# Minibinder design against a Citrobacter putative endodeoxyribonuclease

The target is a putative endodeoxyribonuclease from Citrobacter sp. Ca226.

Target sequence: MTEDKRGATVYRVVPVPKPRQTQRDRWAKRPIVLRYRAYRDTIEALKIQIPDGGAWIIFIVPMPASWSGKKKERHDGKPHQQRPDLDNYLKGFLDAIRRIDDSRVWDIHPTKLWGHKGQIIIYRDKNK

Starting binder: NEKKKKEEKEEIDEILDFIKDLLEELIFLISEAPKNGSSKVIRKVIKNFLELIRELIKELIKAFEEEKKQ

Folding the sequences together gives this model.
């Protein structure tokens, strides 16, 4: 786990978007449901939290195994501009941290990028 | 036909890569959790990961069975 002077923390956790509730194929959805449950429990076990404002949350989505090494080099650290949507990653993360009062969160800066390993990076303003 | 075989190989590789990523995540969690959490919570997470891996192995078996139908 790595920190910098701005209060950034790196968690080696693969980001998981919130599943869509309107899709109801239990057999097709079983691994998706279990993945989301494991994600929520991991976030809880690591006690990941954010302040009420100013958090920069970076979702590092692992690059597909099917990509060539050259394609991976070109995309490493670059914007993830495909499905799943950023708002679903944010919803999944906010559900997982299980705040007592989510209405107090007034400012969040979510980002999703490609990377070799799944990660969640949280920058917090140390001067607050 | 050839496209279908590539898709089946990609599915198997995707499942294997996902299992590998889950194991790496679990190793990270176990190495960090003694600093921050109780053993009861850690055991719960491990159980959930094992259940997920079991289901992914079932998906892997199905993927190999589909490959053999070629």
């Amino acid at each position: 786990m790595t920190e910098d002077k701005r209060g950034a923390t790196v968690y080696r956790v693969v980001p998981v978007p919130k599943p869509r509730q309107t899709q109801r194929d239990r057999w097709a959805k079983r691994p998706i449901v279990l993945r989301y449950r494991a994600y929520r429990d991991t976030i809880e076990a690591l006690k990941i939290q954010i302040p009420d404002g100013g958090a920069w949350i970076i979702f590092i989505v692992p690059m597909p195994a099917s990509w060539s090494g050259k394609k991976k080099e070109r995309h490493d650290g670059k914007p993830h501009q495909q499905r799943p949507d950023l708002d679903n990653y944010l919803k999944g993360f906010l559900d997982a941290i299980r705040r007592i009062d989510d209405s107090r969160v007034w400012d969040i800066h979510p980002t999703k990028l490609w990377g070799h390993k799944g990660q969640i990076i949280i920058y917090r303003d140390k001067n607050k | 036909n050839e496209k279908k075989k590539k898709e089946e190989k990609e599915e198997i590789d995707e499942i294997l890569d996902f299992i590998k990523d889950l194991l790496e995540e679990l190793i990270f969690l176990i190495s960090e959790a003694p600093k921050n959490g109780s053993s009861k919570v850690i055991r719960k997470v491990i159980k959930n990961f094992l259940e997920l891996i079991r289901e992914l192995i079932k998906e892997l078996i199905k993927a190999f069975e589909e490959e053999k139908k070629q």

All structures and outcomes here were predicted computationally, and none has been tested in the laboratory.

## Along the target helix from A38 to L46

Trial 1 introduced K44→H and F49→S, which were predicted to be harmful. In the starting binder's helix 2, K44 formed a salt bridge with target D41, and F49 rested against target A38. The variant could not be placed reliably on the target. Histidine is mostly uncharged and serine is small and polar, so either loss could have been responsible.

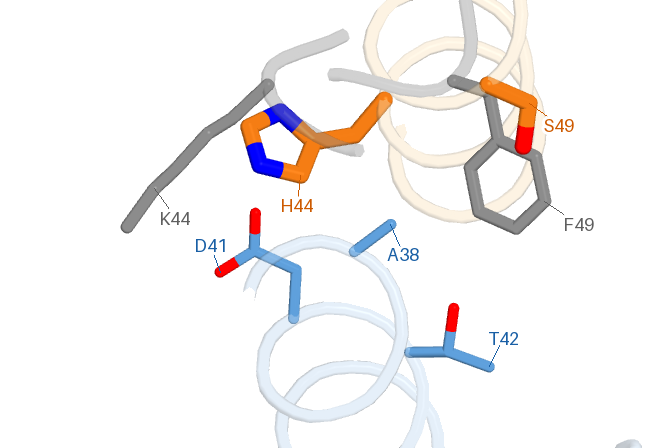
Binder F49→S and K44→H near target A38, D41 and T42, with old side chains gray, new ones orange and target residues blue. These views use one predicted model apiece and draw its polar contacts as dashes; the text goes by what most predictions agree on, which may be fewer bonds.

Trial 2, with L29→K and F49→Y, also gave a poorer predicted binder than the start, and no dependable binding mode. Binder L29, in helix 1, had lain against target L46. Both mutations added polar groups at nonpolar contacts, where shedding water was probably costly.

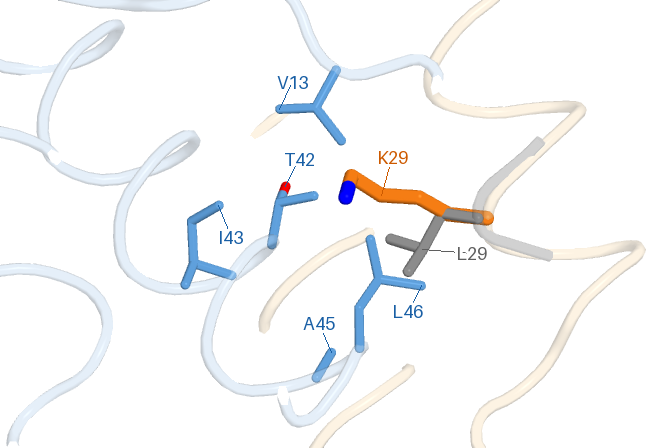
Binder L29→K, laid onto the earlier design's pose, near target V13, T42, A45 and L46.

## The two binder helices and the target surface from V14 to R35

Trial 3 combined D13→W, E25→N and F28→Y in helix 1, and was expected to give a stronger binder. Where binder D13 had made no lasting contact, tryptophan reached target A65 and S66. Binder N25 kept the glutamate's hydrogen bond to the target V14 backbone and packed against both V13 and V14. Binder Y28 retained the phenylalanine's contacts with target Y11, R12 and L46, adding V13 and a hydrogen bond to the M1 backbone.

Binder D17 also gained a hydrogen bond to the target A65 backbone, while binder E24 lost its salt bridge to target K117. The broader coverage plausibly helped, though no single mutation could be credited. This design became the running best.

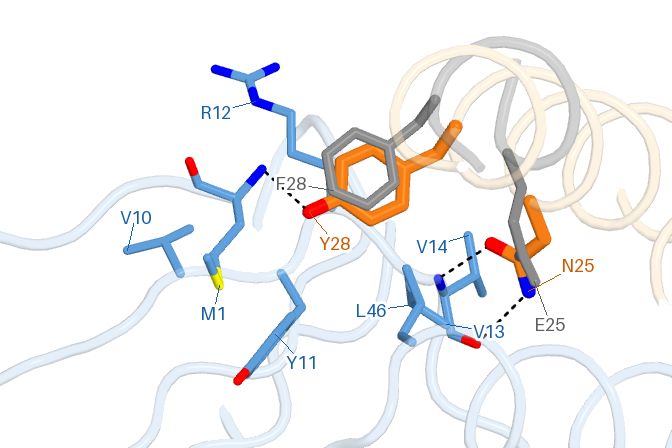
Binder F28→Y and E25→N beside target M1, Y11, R12, V13, V14 and L46.

In trial 4, F18→I and L29→I were predicted to be harmless but no improvement. Binder I18 kept the phenylalanine's contacts with target P31 and R35 but not W27, and binder I29 touched target T42 and A45 instead of T42 and L46. The binder shifted, picking up target A38 through L22 while W13 left target A65 and S66. Gains and losses apparently balanced, and neither mutation was kept.

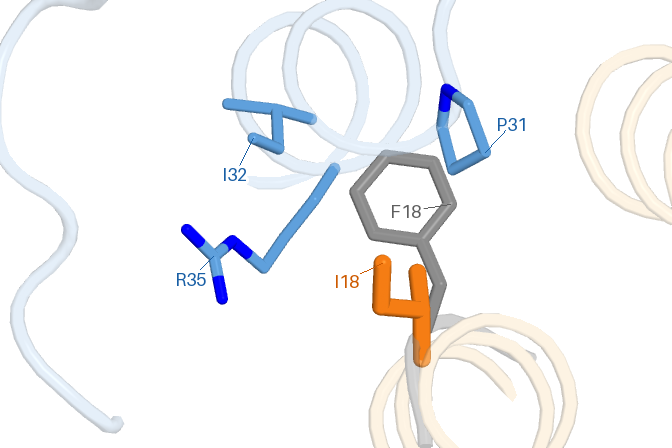
Binder F18→I near target P31, I32 and R35, with the old binder laid onto the new pose.

The mutations of trial 5, K44→D and E51→Y, made a poorer predicted binder. Binder K44 had paired with target D41, and binder E51 with target R30 while touching L34; neither replacement held a contact. Aspartate probably repelled D41, and tyrosine offered R30 no opposite charge. The binder moved, and new salt bridges from its D17 and D21 to target R35 came at the expense of W13's packing.

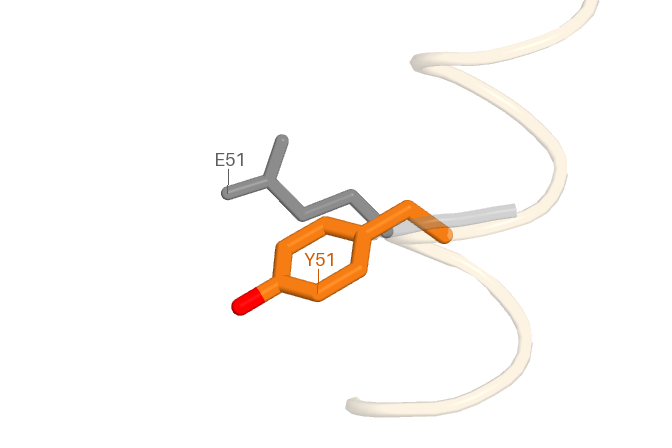
Binder E51→Y, with the old binder laid onto the new pose and no target residue near enough to draw.

F18→M and D21→G, in trial 6, were predicted to be helpful. Binder F18 had touched target W27, P31 and R35, whereas methionine kept only R35. Binder D21 had pressed against target V14, which glycine merely grazed, and binder E14 lost a salt bridge to target R26. Contacts alone did not explain the gain, although removing a carboxylate from beside a valine may have helped. Both mutations entered the running best.

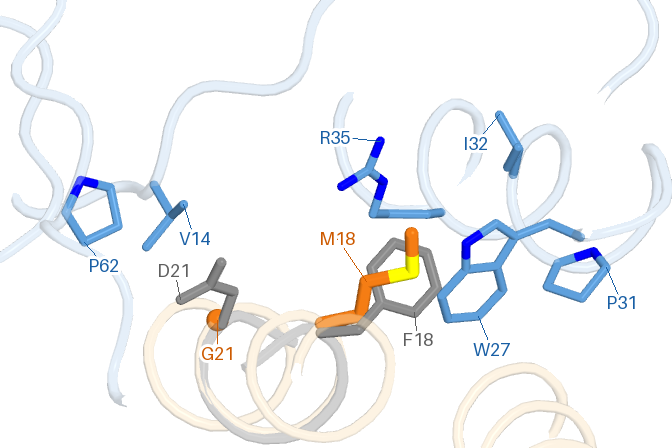
Binder F18→M and D21→G among target V14, W27, P31 and R35.

## Around target L46 and R30

Trial 7 made Y28→Q and N36→L, and the result was expected to be a weaker binder. Binder Y28 had spanned target Y11, R12, V13 and L46, but glutamine reached only R12. Binder L36 packed against target A45 and L46, where asparagine had only brushed A45 and K47. Meanwhile, binder L29 lost target L46 and binder E51 lost its salt bridge. The new leucine contact seemingly could not make up for these losses and the missing ring.

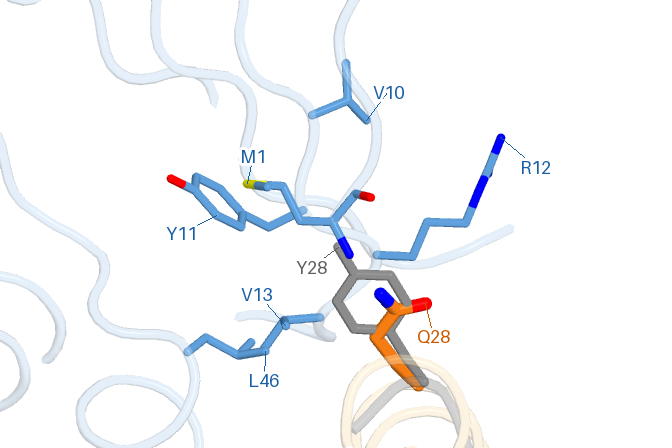
Binder Y28→Q beside target Y11, R12, V13 and L46.

Trial 8 tested G21→A and E32→V, a pair predicted to be harmful. Alanine restored packing between binder position 21 and target V14, and binder M18 gained target P31. At binder position 32, valine had as little contact with target L46 as glutamate had. The contacts gave no clear reason for the decline.

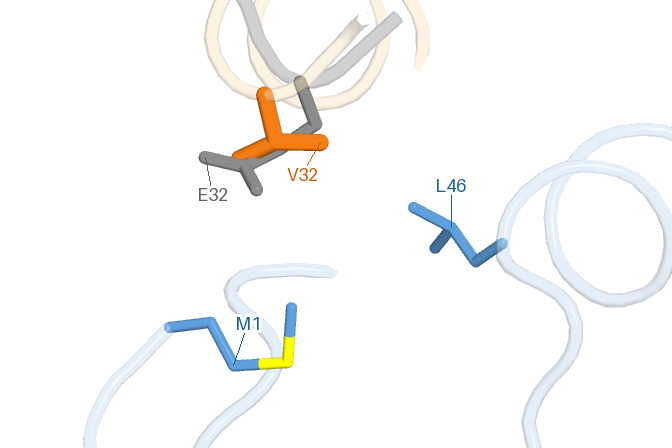
Binder E32→V near target M1 and L46.

A poorer predicted binder also came from trial 9, with E32→D and E55→K. Binder D32 settled more closely against target L46. Binder E55 had formed a salt bridge with target R30 and touched L34, while lysine kept only L34. Binder E51 lost its bridge to R30 too, suggesting that a positive charge was unwelcome beside this arginine.

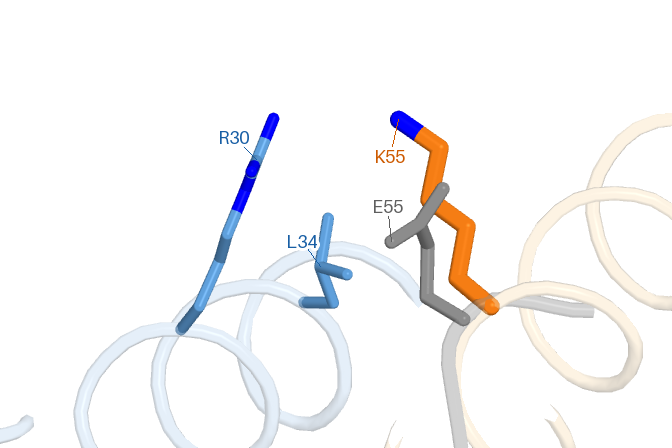
Binder E55→K near target R30 and L34.

With K20→L and S31→E, trial 10 was expected to yield a stronger binder. Neither binder position held a steady target contact before or after. Binder N36 gained packing against target K47, while binder N48 lost its hydrogen bond to target D41, E51 its salt bridge to target R30, and E55 its contact with target L34. The contacts did not account for the improvement; a steadier helix or a more negative charge may have contributed. Both mutations were carried into the running best.

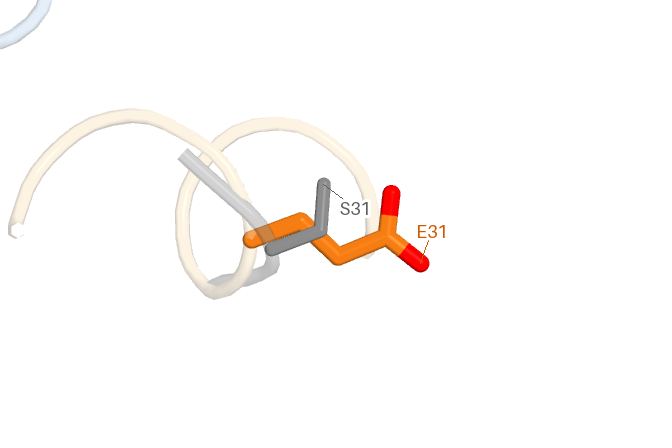
Binder S31→E, with no target residue within drawing range.

## The length of binder helix 1 and the following loop

Trial 11 brought together E11→K, E14→K and D17→I, and was predicted to be very harmful. Binder E14 had lain against target W27, which binder E11 just touched, and binder D17 had hydrogen-bonded to the target A65 backbone. No reliable pose remained. Isoleucine's side chain cannot hydrogen-bond, and the lysines may have been repelled by nearby target R26.

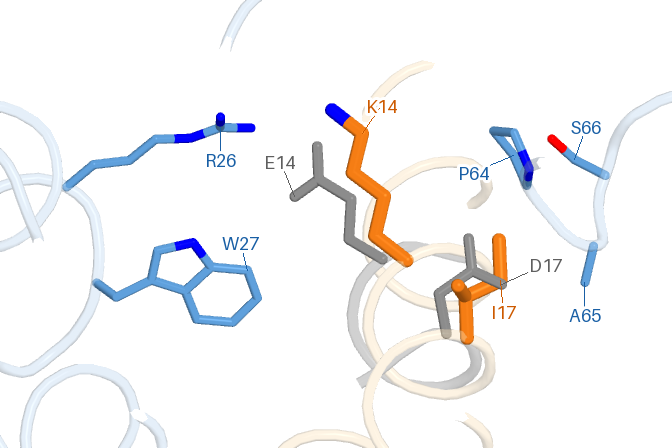
Binder D17→I and E14→K, laid onto the earlier design's pose, near target R26, W27, A65 and S66.

Trial 12 substituted N25→S and I27→E, producing a poorer predicted binder. Serine kept binder N25's hydrogen bond to the target V14 backbone but lost its packing against V13 and V14. Binder position 27 stayed off the target. New contacts appeared, including a hydrogen bond from binder Y28 to the target V10 backbone, but may not have offset the lost packing or the removal of a nonpolar side chain from helix 1.

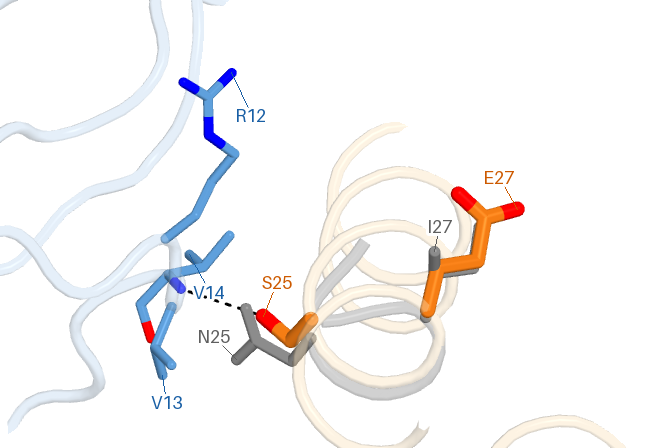
Binder N25→S and I27→E near target R12, V13 and V14.

In trial 13, E14→P and S38→G were predicted to be harmful. Binder position 14 lost its contact with target W27. In the binder's loop, S38 had packed against target A45 and hydrogen-bonded to its backbone, and glycine did neither. Binder N36 also left target K47. Proline may have disturbed the helix as well, while glycine may have loosened the loop.

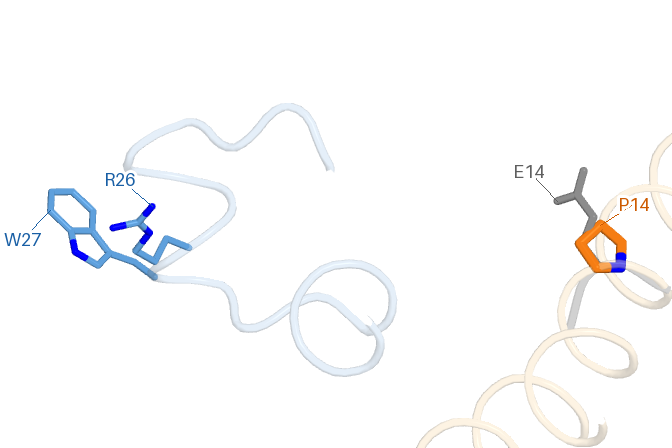
Binder E14→P beside target R26 and W27.

Y28→K and A33→D, the mutations of trial 14, were expected to make a much weaker binder, and no trustworthy pose emerged. Lysine replaced the binder ring that had covered target Y11, R12, V13 and L46. Aspartate put a charge where binder A33 had skimmed target A45 and L46. Both probably suited this largely nonpolar surface poorly.

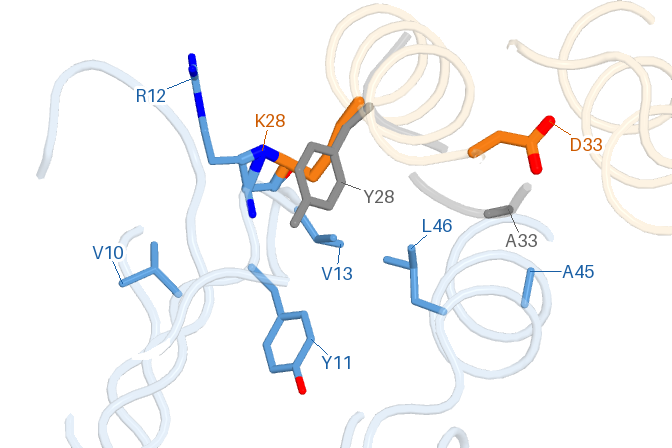
Binder Y28→K and A33→D near target Y11, R12, V13, A45 and L46.

## Around binder position 24

Trial 15 introduced E24→Q and V41→Q and gave a better predicted binder. Binder E24 had only skirted target R12, V14 and G118. Glutamine hydrogen-bonded to the backbones of R12 and G118 and packed against V14, plausibly because its amide can donate hydrogen bonds to backbone carbonyls, which a carboxylate cannot. Binder position 41 had no steady contact either way, and binder A33 gained packing against target A45. The pair was not separated, and both joined the running best.

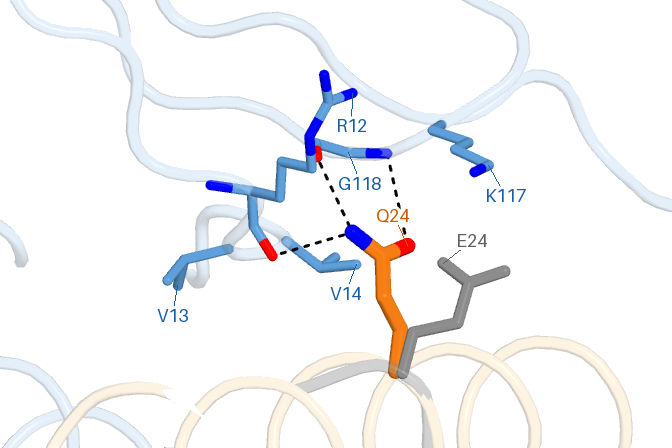
Binder E24→Q beside target R12, V14 and G118.

Trial 16 combined L20→Q, Q24→L and L56→V, which were predicted to be harmful. Binder L24 kept none of the glutamine's hydrogen bonds or packing. Binder Q20 lost the leucine's faint contact with target A65, and the shorter binder V56 scarcely reached target P31, against which L56 had rested. Binder S38 also lost packing against target A45. New contacts from binder Q41 and N48 apparently fell short of compensating.

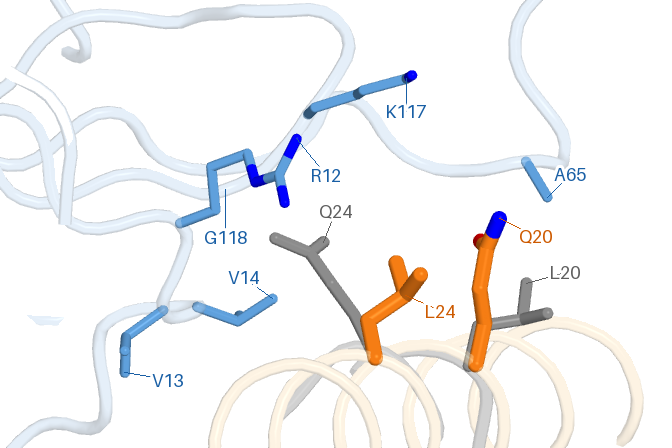
Binder Q24→L and L20→Q near target R12, V14, A65 and G118.

Trial 17, with M18→W and Q24→I, gave a far poorer predicted binder. Binder W18 spread over target W27, P31, I32 and R35, where methionine had touched only R35. Binder I24 still met target V14 but lost the backbone hydrogen bonds. Binder N36 gained hydrogen bonds to the target A45 and L46 backbones, while binder A33 and L56 lost their packing. The missing amide, the bulky tryptophan or both may have outweighed the added contacts.

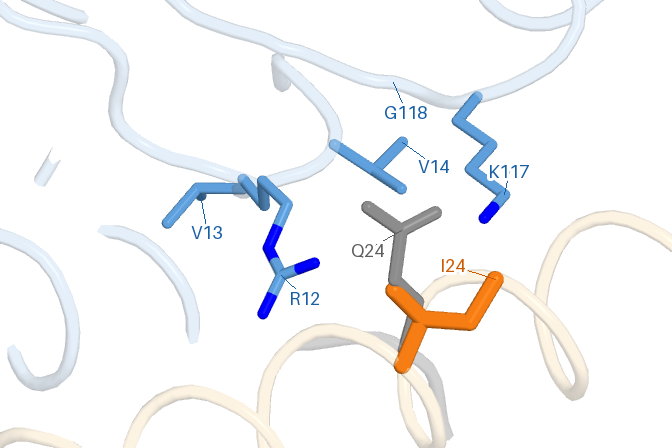
Binder Q24→I near target R12, V14 and G118.

## The whole interface

The overall best was the design from trial 15, a far better predicted binder than the start, with a confidently modelled interface. It carried D13→W, F18→M, K20→L, D21→G, E24→Q, E25→N, F28→Y, S31→E and V41→Q.

Final binder: NEKKKKEEKEEIWEILDMILGLLQNLIYLIEEAPKNGSSKQIRKVIKNFLELIRELIKELIKAFEEEKKQ

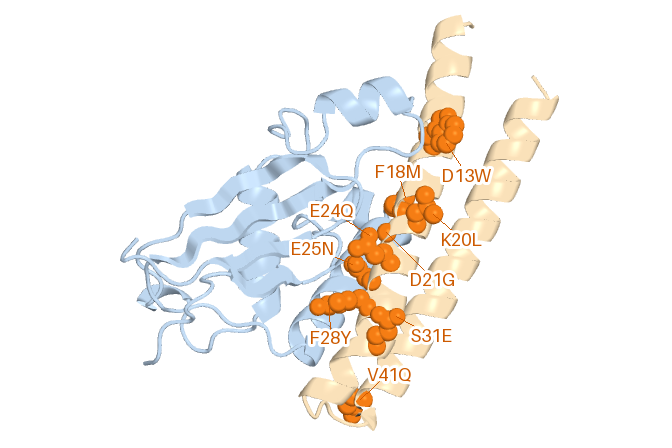
The final complex, with the target pale blue, the binder pale orange and side chains that differ from the start as orange spheres.

## What this target wants from a binder

Because mutations always came in groups, the preference at any one position remained an inference. In binder helix 1, the predictions favored an aromatic ring at 28, over target Y11, R12, V13 and L46, and amides at 24 and 25, hydrogen-bonding to the backbones of target R12, G118 and V14. They also favored binder W13 and D17 at target A65, a moderately sized nonpolar residue at 18 against target R35, and glycine at 21 beside target V14.

Along the target's helices, the favored binder had nonpolar residues at 29 and 33, facing target T42 and A45, and serine at 38 bonded to the A45 backbone. In helix 2, binder V45 met target D41, F49 covered target A38, L52 and L56 flanked target P31, and E55 paired with target R30.

The predictions disfavored variants with charges at binder positions 28, 29 or 33, a more polar residue at 49, or a nonpolar one at 24. The same went for charge reversals opposite target R30 or D41, and for lysines near target R26 combined with the loss of binder D17. Extra contact was an unreliable guide: the predictions favored a design with less packing at binder positions 18 and 21 over variants that added it back.